Mutating an antibody Fv against a Caloramator mitchellensis protein

The target is the putative Se/S carrier protein-like domain-containing protein of Caloramator mitchellensis, possibly a single domain of it: MRNYILFTSYNNGLRLSSILKDSGIKHTISPTPRELSTCCGISIMYEKNDEDEIKRLVEEKKVEVLGFFTLDKEIKSFYK

The starting Fv, with its heavy (H:) and light (L:) chains each numbered sequentially and target residues left unprefixed, is: VH: QVQLQQSGAELVKPGASVKLSCKASGYDFDFFKMHWVKQRPGQGLEWIGEIFPPSGEINYNQIFEGKATLTVDKSSTTAYLQLSSLTSEDSAVYYCAREDIDYNRIDYWGQGTSVTVSS VL: DIVMTQSPSSLTVTAGEKVTMTCKSSQSLRPILQPKNNLTWYQQIPGQPPKLLIYWASTRYSGVPDRFTGSGSGTDFTLTISSVQAEDLAVYYCQNMYGETLTFGVGTKLELK

The predicted pose of the binder on its target:
Amino acid sequence: MRNYILFTSYNNGLRLSSILKDSGIKHTISPTPRELSTCCGISIMYEKNDEDEIKRLVEEKKVEVLGFFTLDKEIKSFYK
Amino acid sequence: QVQLQQSGAELVKPGASVKLSCKASGYDFDFFKMHWVKQRPGQGLEWIGEIFPPSGEINYNQIFEGKATLTVDKSSTTAYLQLSSLTSEDSAVYYCAREDIDYNRIDYWGQGTSVTVSS
Amino acid sequence: DIVMTQSPSSLTVTAGEKVTMTCKSSQSLRPILQPKNNLTWYQQIPGQPPKLLIYWASTRYSGVPDRFTGSGSGTDFTLTISSVQAEDLAVYYCQNMYGETLTFGVGTKLELK
Repeated sequence: MRNYILFTSYNNGLRLSSILKDSGIKHTISPTPRELSTCCGISIMYEKNDEDEIKRLVEEKKVEVLGFFTLDKEIKSFYK
Repeated sequence: QVQLQQSGAELVKPGASVKLSCKASGYDFDFFKMHWVKQRPGQGLEWIGEIFPPSGEINYNQIFEGKATLTVDKSSTTAYLQLSSLTSEDSAVYYCAREDIDYNRIDYWGQGTSVTVSS
Repeated sequence: DIVMTQSPSSLTVTAGEKVTMTCKSSQSLRPILQPKNNLTWYQQIPGQPPKLLIYWASTRYSGVPDRFTGSGSGTDFTLTISSVQAEDLAVYYCQNMYGETLTFGVGTKLELK
């Protein structure tokens, strides 16, 4: 299970990432899953346990988001 | 101006490994996916996989798992394809290609690198 | 994996004629949240890398002539060249840009008589 926040613009994604970093919330800037949408290039992948806190921050800081979505998907490989 | 400059042709022995490079320039390397595509002589295109430099996320075509390894070096804006345990079936041209994720389109391709596996 | 079926395998036509080729996917390429289909068309001239023609099934890439038209939705897609010219001699590929494996069709080869 993978949890994503989608945006209407790249800047909204980067802004939320900055807010989450300042709050110590683990997340990844990830390409928007192709099964969800053909627009809105990046998404934020996050852990479900943090969802309520993230939603509170989105409301408090007035960050524009498209929504919160869950896919039944495994990431098989990372390289850093 | 966007450019993808691929490394030169390779002549290699069966069982060896080879590492192909794709030097990107003219755009922000961190905001585009890099794809690798195989084309055997006189045949069609085969998708190998994709890598997203900011997160390091990789998706492989399952038929290339164990054969292909995708990496990037962000400081040199270079993507790599490593092919292991080479056989004659790996003799092909290998392309790197950039995806603009805002448009879900692969818009620029490298010139290709020829790999020839001979005994 | 999504199977991409292109037809015909080859076409021989006279310059100036209209050409139609098809690409069928084994499942829908339409994302959940958006109406645009994740189907891409490429042109590959012999000895050259592929070149992007059409993305989102029907959107021409910058610099692509108006004679190239992509259409279709769901599983059935068409590339039309309204008046074929000599420089259009190539193999045309469709690609699934939707699934986990971004499979290509086998291609349609276009030849002039």

Every structure here, and every gain, loss or lack of change in binding, is a computed estimate, not a measurement.

1. We begin in CDR-H2 with H:E57T. H:Glu57 hydrogen-bonds to Ser30 and lies against Ile75 and Phe78. The candidate is predicted to bind more weakly than the starting design, which we keep. Threonine makes no lasting contact with the target, probably because it is too short to reach these partners.

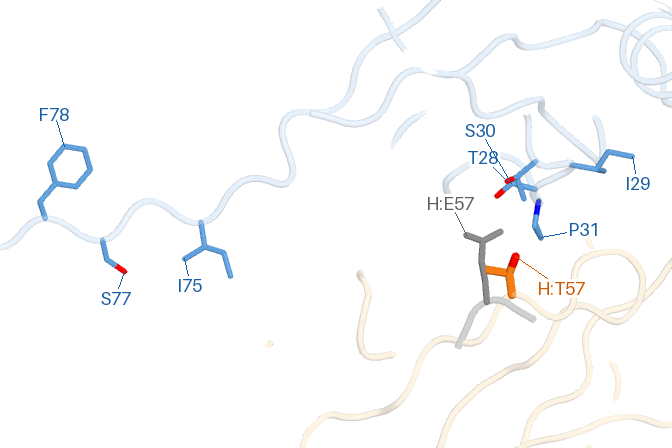
H:E57T near Ser30, Ile75 and Phe78, with the old side chain gray, the new one orange and target residues blue. The close-ups each come from a single predicted structure, whose polar contacts are dashed; the text counts only contacts that most of the models share.

2. Next comes L:Q34T in CDR-L1, where the glutamine rests against Ser37. This candidate is predicted to bind more tightly and becomes the best design so far. Threonine keeps that contact and hydrogen-bonds to both the backbone and side chain of Thr38, while neighboring L:Pro31 gains contact with Glu35 and Leu36. A short polar side chain seems to let the two loops settle closer.

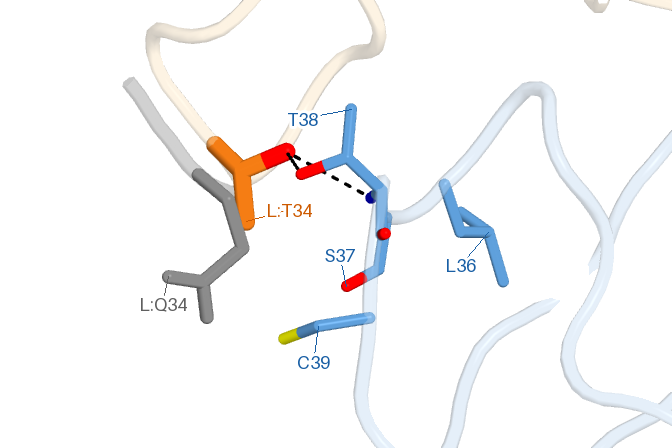
L:Q34T beside Leu36, Ser37 and Thr38.

3. With L:Thr34 in place, consider H:E50W in CDR-H2. H:Glu50 forms a salt bridge with Arg34. Binding is predicted to be weaker, so the glutamate stays. Tryptophan leans on Pro31, and CDR-H3 picks up hydrogen bonds to Arg34, but these apparently cannot replace a negative charge beside the arginine.

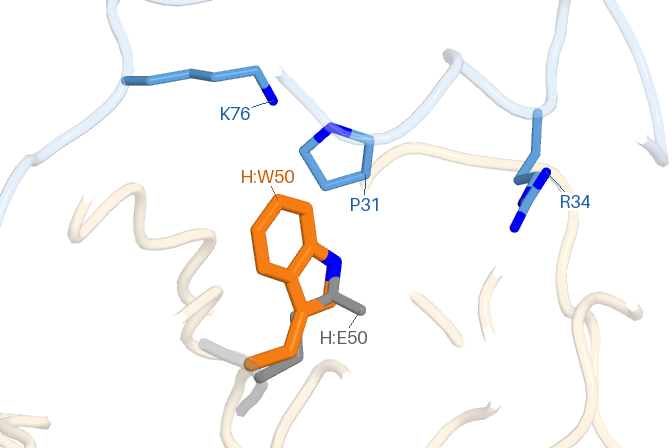
H:E50W with Pro31, Arg34 and Lys76.

4. Back in CDR-L1, we try L:I32L. L:Ile32 makes a backbone-to-backbone hydrogen bond with Glu35 and touches Leu36. The candidate is predicted to bind about as tightly as the best design so far and is not adopted. Leucine preserves both interactions, suggesting that the branching of the side chain matters little.

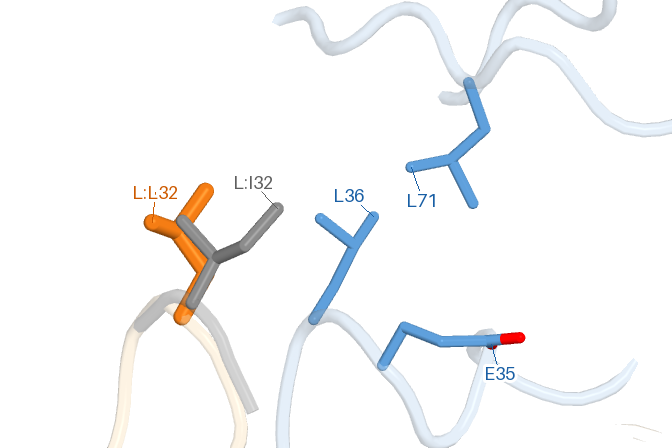
L:I32L next to Glu35, Leu36 and Leu71.

5. L:I32M gives the same isoleucine, with its Glu35 and Leu36 contacts, a flexible, unbranched replacement. Predicted binding is essentially unchanged, and we keep isoleucine. Methionine makes the same contacts, as we might expect when the hydrogen bond belongs to the main chain.

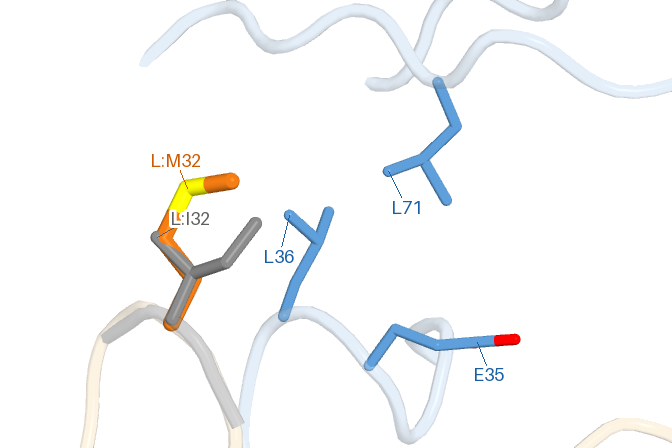
L:I32M next to Glu35, Leu36 and Leu71.

6. L:I32N puts a polar amide in place of that hydrophobic contact with Leu36, beside the backbone bond to Glu35. The prediction shows no real difference, and isoleucine remains. Asparagine also holds both partners, although H:Ile101 loses touch with Pro31. This position appears to contribute mainly through its backbone.

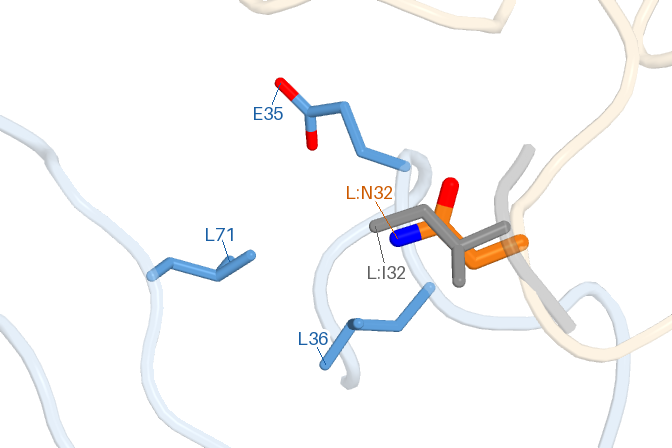
L:I32N next to Glu35, Leu36 and Leu71.

7. H:E50L exchanges the glutamate that pairs with Arg34 for a nonpolar residue of similar size. This candidate is predicted to bind much more weakly and is dropped. Leucine only grazes Arg34, and a new hydrogen bond from H:Asn104 does not make up the loss. Both leucine and tryptophan remove the charge, the likely common cause; tryptophan's contact with Pro31 may soften the blow.

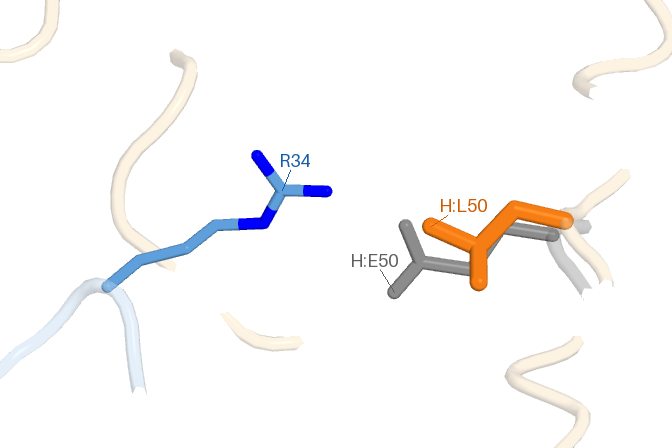
H:E50L facing Arg34.

8. Arg34 also forms a salt bridge with H:Glu99 in CDR-H3, and H:E99L changes that residue. Weaker binding is predicted, so we retain the glutamate. Leucine hardly reaches the arginine, which instead gains contacts with H:Asn104 and the backbone of L:Gly99. Arg34 seems to need both acids, perhaps because the positive H:Lys33 also sits nearby.

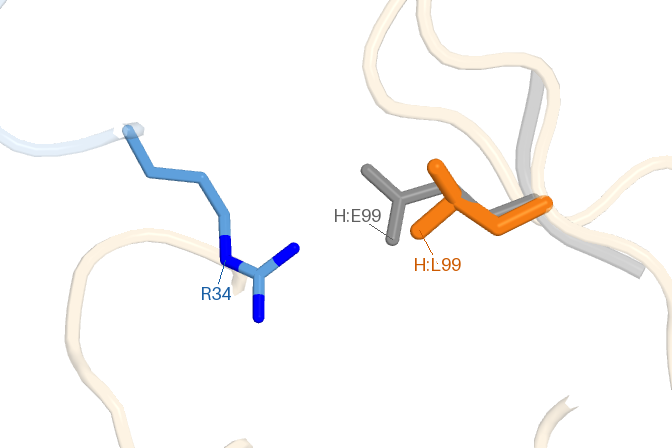
H:E99L facing Arg34.

9. Now take H:P54F in CDR-H2, where the proline has no consistent contact with the target. The candidate is predicted to bind more tightly, making it the best design so far. Phenylalanine reaches Ile29. Elsewhere, H:Phe31 meets Ile42, H:Asp102 hydrogen-bonds to Tyr10, and L:Glu100 forms a salt bridge with Lys73. The gain may come from covering Ile29, from freeing the loop of proline's constraint, or both.

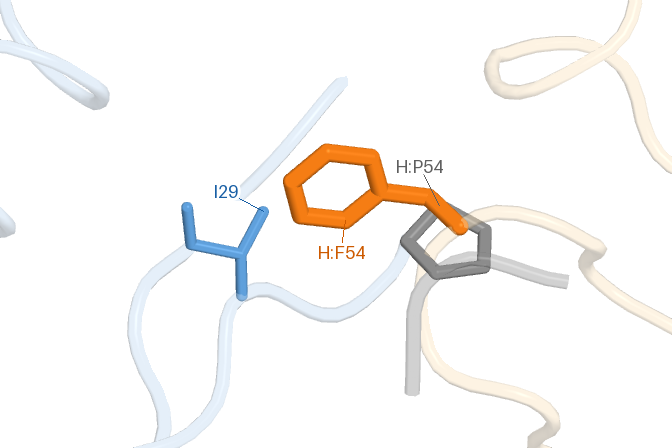
H:P54F beside Ile29.

10. On this background, carrying L:Q34T + H:P54F, we revisit L:I32L. The isoleucine still bonds to the Glu35 backbone and touches Leu36. Once more the candidate is predicted to bind about equally well, and it is set aside. Leucine keeps both contacts; L:Asn38 gains a hydrogen bond to the Arg34 backbone, while H:Phe31 loses Ile42. The position's tolerance evidently survives the change in CDR-H2.

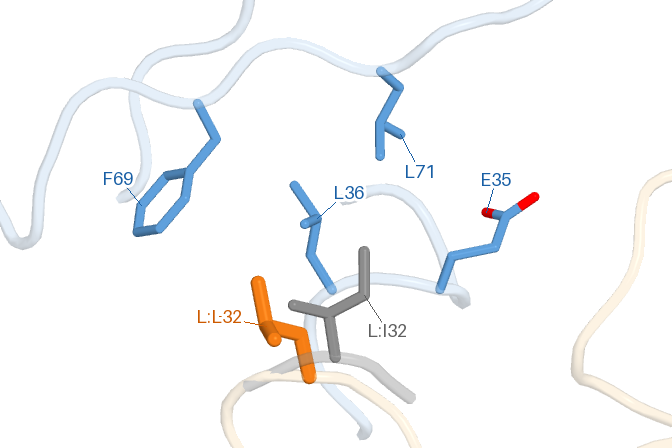
L:I32L with Glu35, Leu36, Phe69 and Leu71.

11. H:S55P alters the next residue along from H:Phe54. H:Ser55 just brushes Thr28, Ile29, Phe78 and Tyr79. The prediction is for much weaker binding, and serine stays. Proline sits against Ile29 and Phe78, but H:Phe52 loses Ser30, and the H:Phe31–Ile42 and H:Asp102–Tyr10 contacts disappear. Its rigid ring may distort the turn and shift the heavy chain on the target.

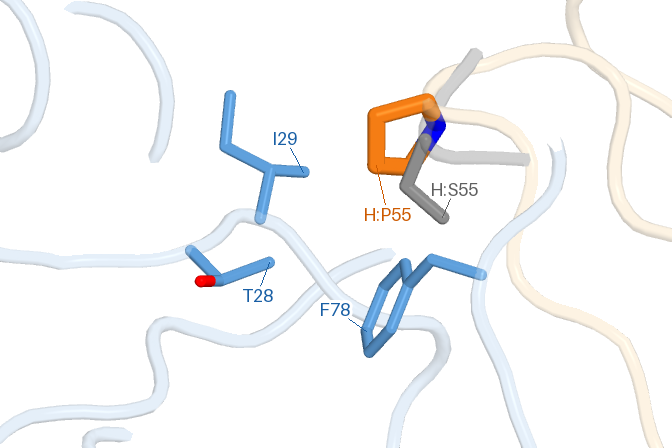
H:S55P among Thr28, Ile29 and Phe78.

12. H:S55W places a large aromatic ring at that same lightly contacting serine. This candidate is predicted to bind far more weakly, so it too is discarded. Tryptophan contacts Thr28, Met45 and Phe78, yet the same Ile42 and Tyr10 interactions vanish, along with the H:Ile51–Tyr79 contact. Taken with proline, this suggests the turn needs a small, adaptable residue, and that filling the space displaces more useful contacts.

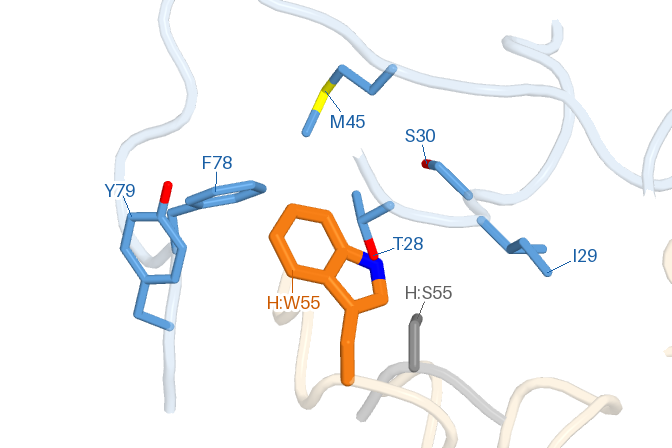
H:S55W with Thr28, Met45, Phe78 and Tyr79.

13. With H:F54K, we replace the ring lying against Ile29 by a long, charged side chain. Predicted binding stays about level, and phenylalanine is kept. Lysine also touches Ile29, presumably through its hydrocarbon stem, although the distant L:Glu100–Lys73 salt bridge is lost. The advantage over proline therefore does not seem to require an aromatic ring.

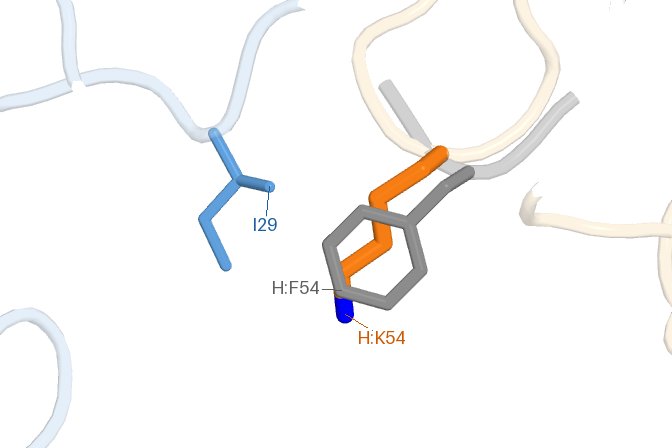
H:F54K beside Ile29.

14. In CDR-L1, L:P31N replaces a proline that rests on Leu36, Ser37 and Thr38. Tighter binding is predicted, and this becomes the best design so far. Asparagine hydrogen-bonds to the backbones of Arg34, Glu35 and Ser37, and to the Ser37 side chain. L:Leu33 gives up its backbone bond with Leu36, while H:Asn59 gains a hydrogen bond to Lys76. The amide probably helps by satisfying polar groups on this target loop that proline could only cover.

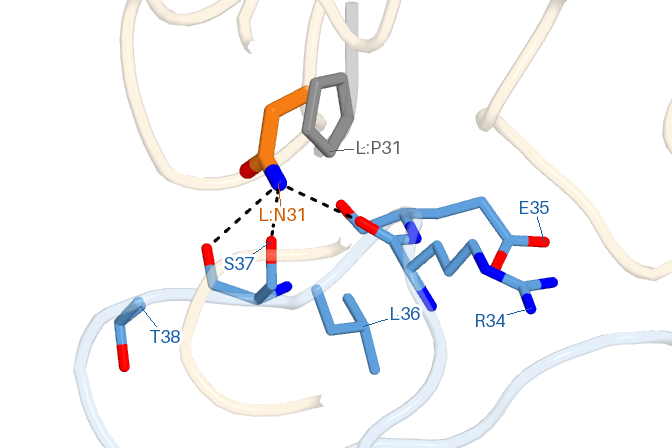
L:P31N along the target loop from Arg34 to Thr38.

15. Carrying L:Asn31 forward, we turn to H:I101F in CDR-H3. H:Ile101 nestles against Pro31 and Gly41. The candidate is predicted to bind much more weakly, and isoleucine is retained. Phenylalanine keeps both contacts and adds Ile42, but H:Phe31 loses Ile42, and the H:Asn59–Lys76 and H:Asn104–Ser37 hydrogen bonds break. The ring is probably too bulky and pushes its neighbors out of place.

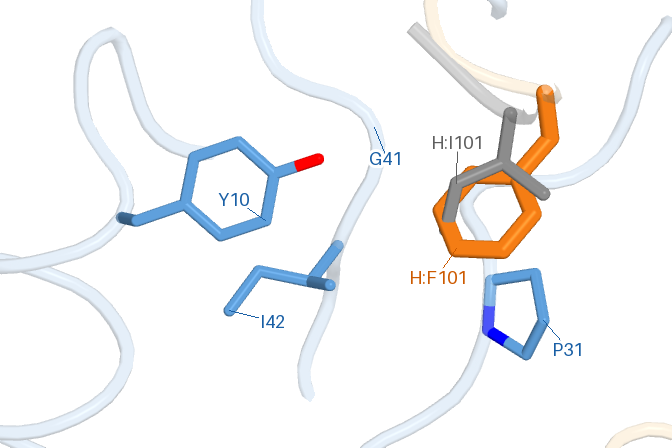
H:I101F with Tyr10, Pro31, Gly41 and Ile42.

16. L:N38L changes a CDR-L1 asparagine that hydrogen-bonds to the Arg34 backbone. The predicted effect on binding is negligible, so the best design so far stands. Leucine lies against Arg34 instead, which suggests that either the hydrogen bond adds little or the nonpolar contact offsets its loss.

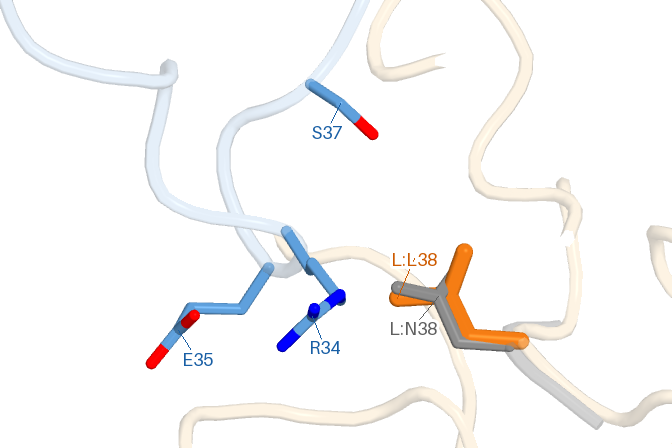
L:N38L near Arg34, Glu35 and Ser37.

The best design overall is candidate 14, with L:Q34T + H:P54F + L:P31N. It is predicted to bind much more tightly than the starting Fv, and its interface is modelled with confidence. Its sequence is: VH: QVQLQQSGAELVKPGASVKLSCKASGYDFDFFKMHWVKQRPGQGLEWIGEIFPFSGEINYNQIFEGKATLTVDKSSTTAYLQLSSLTSEDSAVYYCAREDIDYNRIDYWGQGTSVTVSS VL: DIVMTQSPSSLTVTAGEKVTMTCKSSQSLRNILTPKNNLTWYQQIPGQPPKLLIYWASTRYSGVPDRFTGSGSGTDFTLTISSVQAEDLAVYYCQNMYGETLTFGVGTKLELK

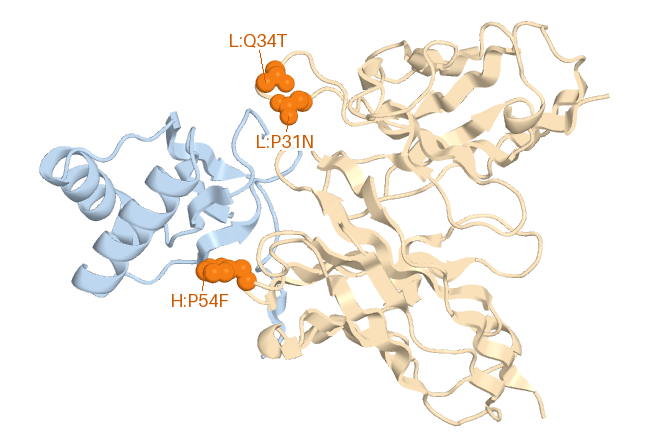
The final complex, with the target pale blue, the binder pale orange and the mutated side chains as orange spheres.

So what does this target want? The predictions favor acidic partners for Arg34 at both H:50 and H:99. Along the loop from Arg34 to Thr38, they favor compact polar residues: asparagine at L:31 to hydrogen-bond with the backbone, and threonine at L:34, which in the final model touches Thr38 without its earlier hydrogen bonds. L:32 binds Glu35 through its main chain and accepts varied side chains, and L:38 takes asparagine or leucine.

On the heavy chain, the predictions favor a side chain at H:54 long enough to reach Ile29, and glutamate at H:57 to span Ser30 and Phe78. On either side of H:Glu57, H:Gly56 and H:Ile58 pair with the backbones of Tyr79 and Ser77, though neither was mutated. Serine suits H:55, and isoleucine fits against Pro31 and Gly41 at H:101.

The changes to avoid, on these predictions, are removing either acid from Arg34, shortening H:57, putting proline or bulk at H:55, and enlarging H:101. A side chain that touches more of the target can still lower predicted binding when contacts around it are lost.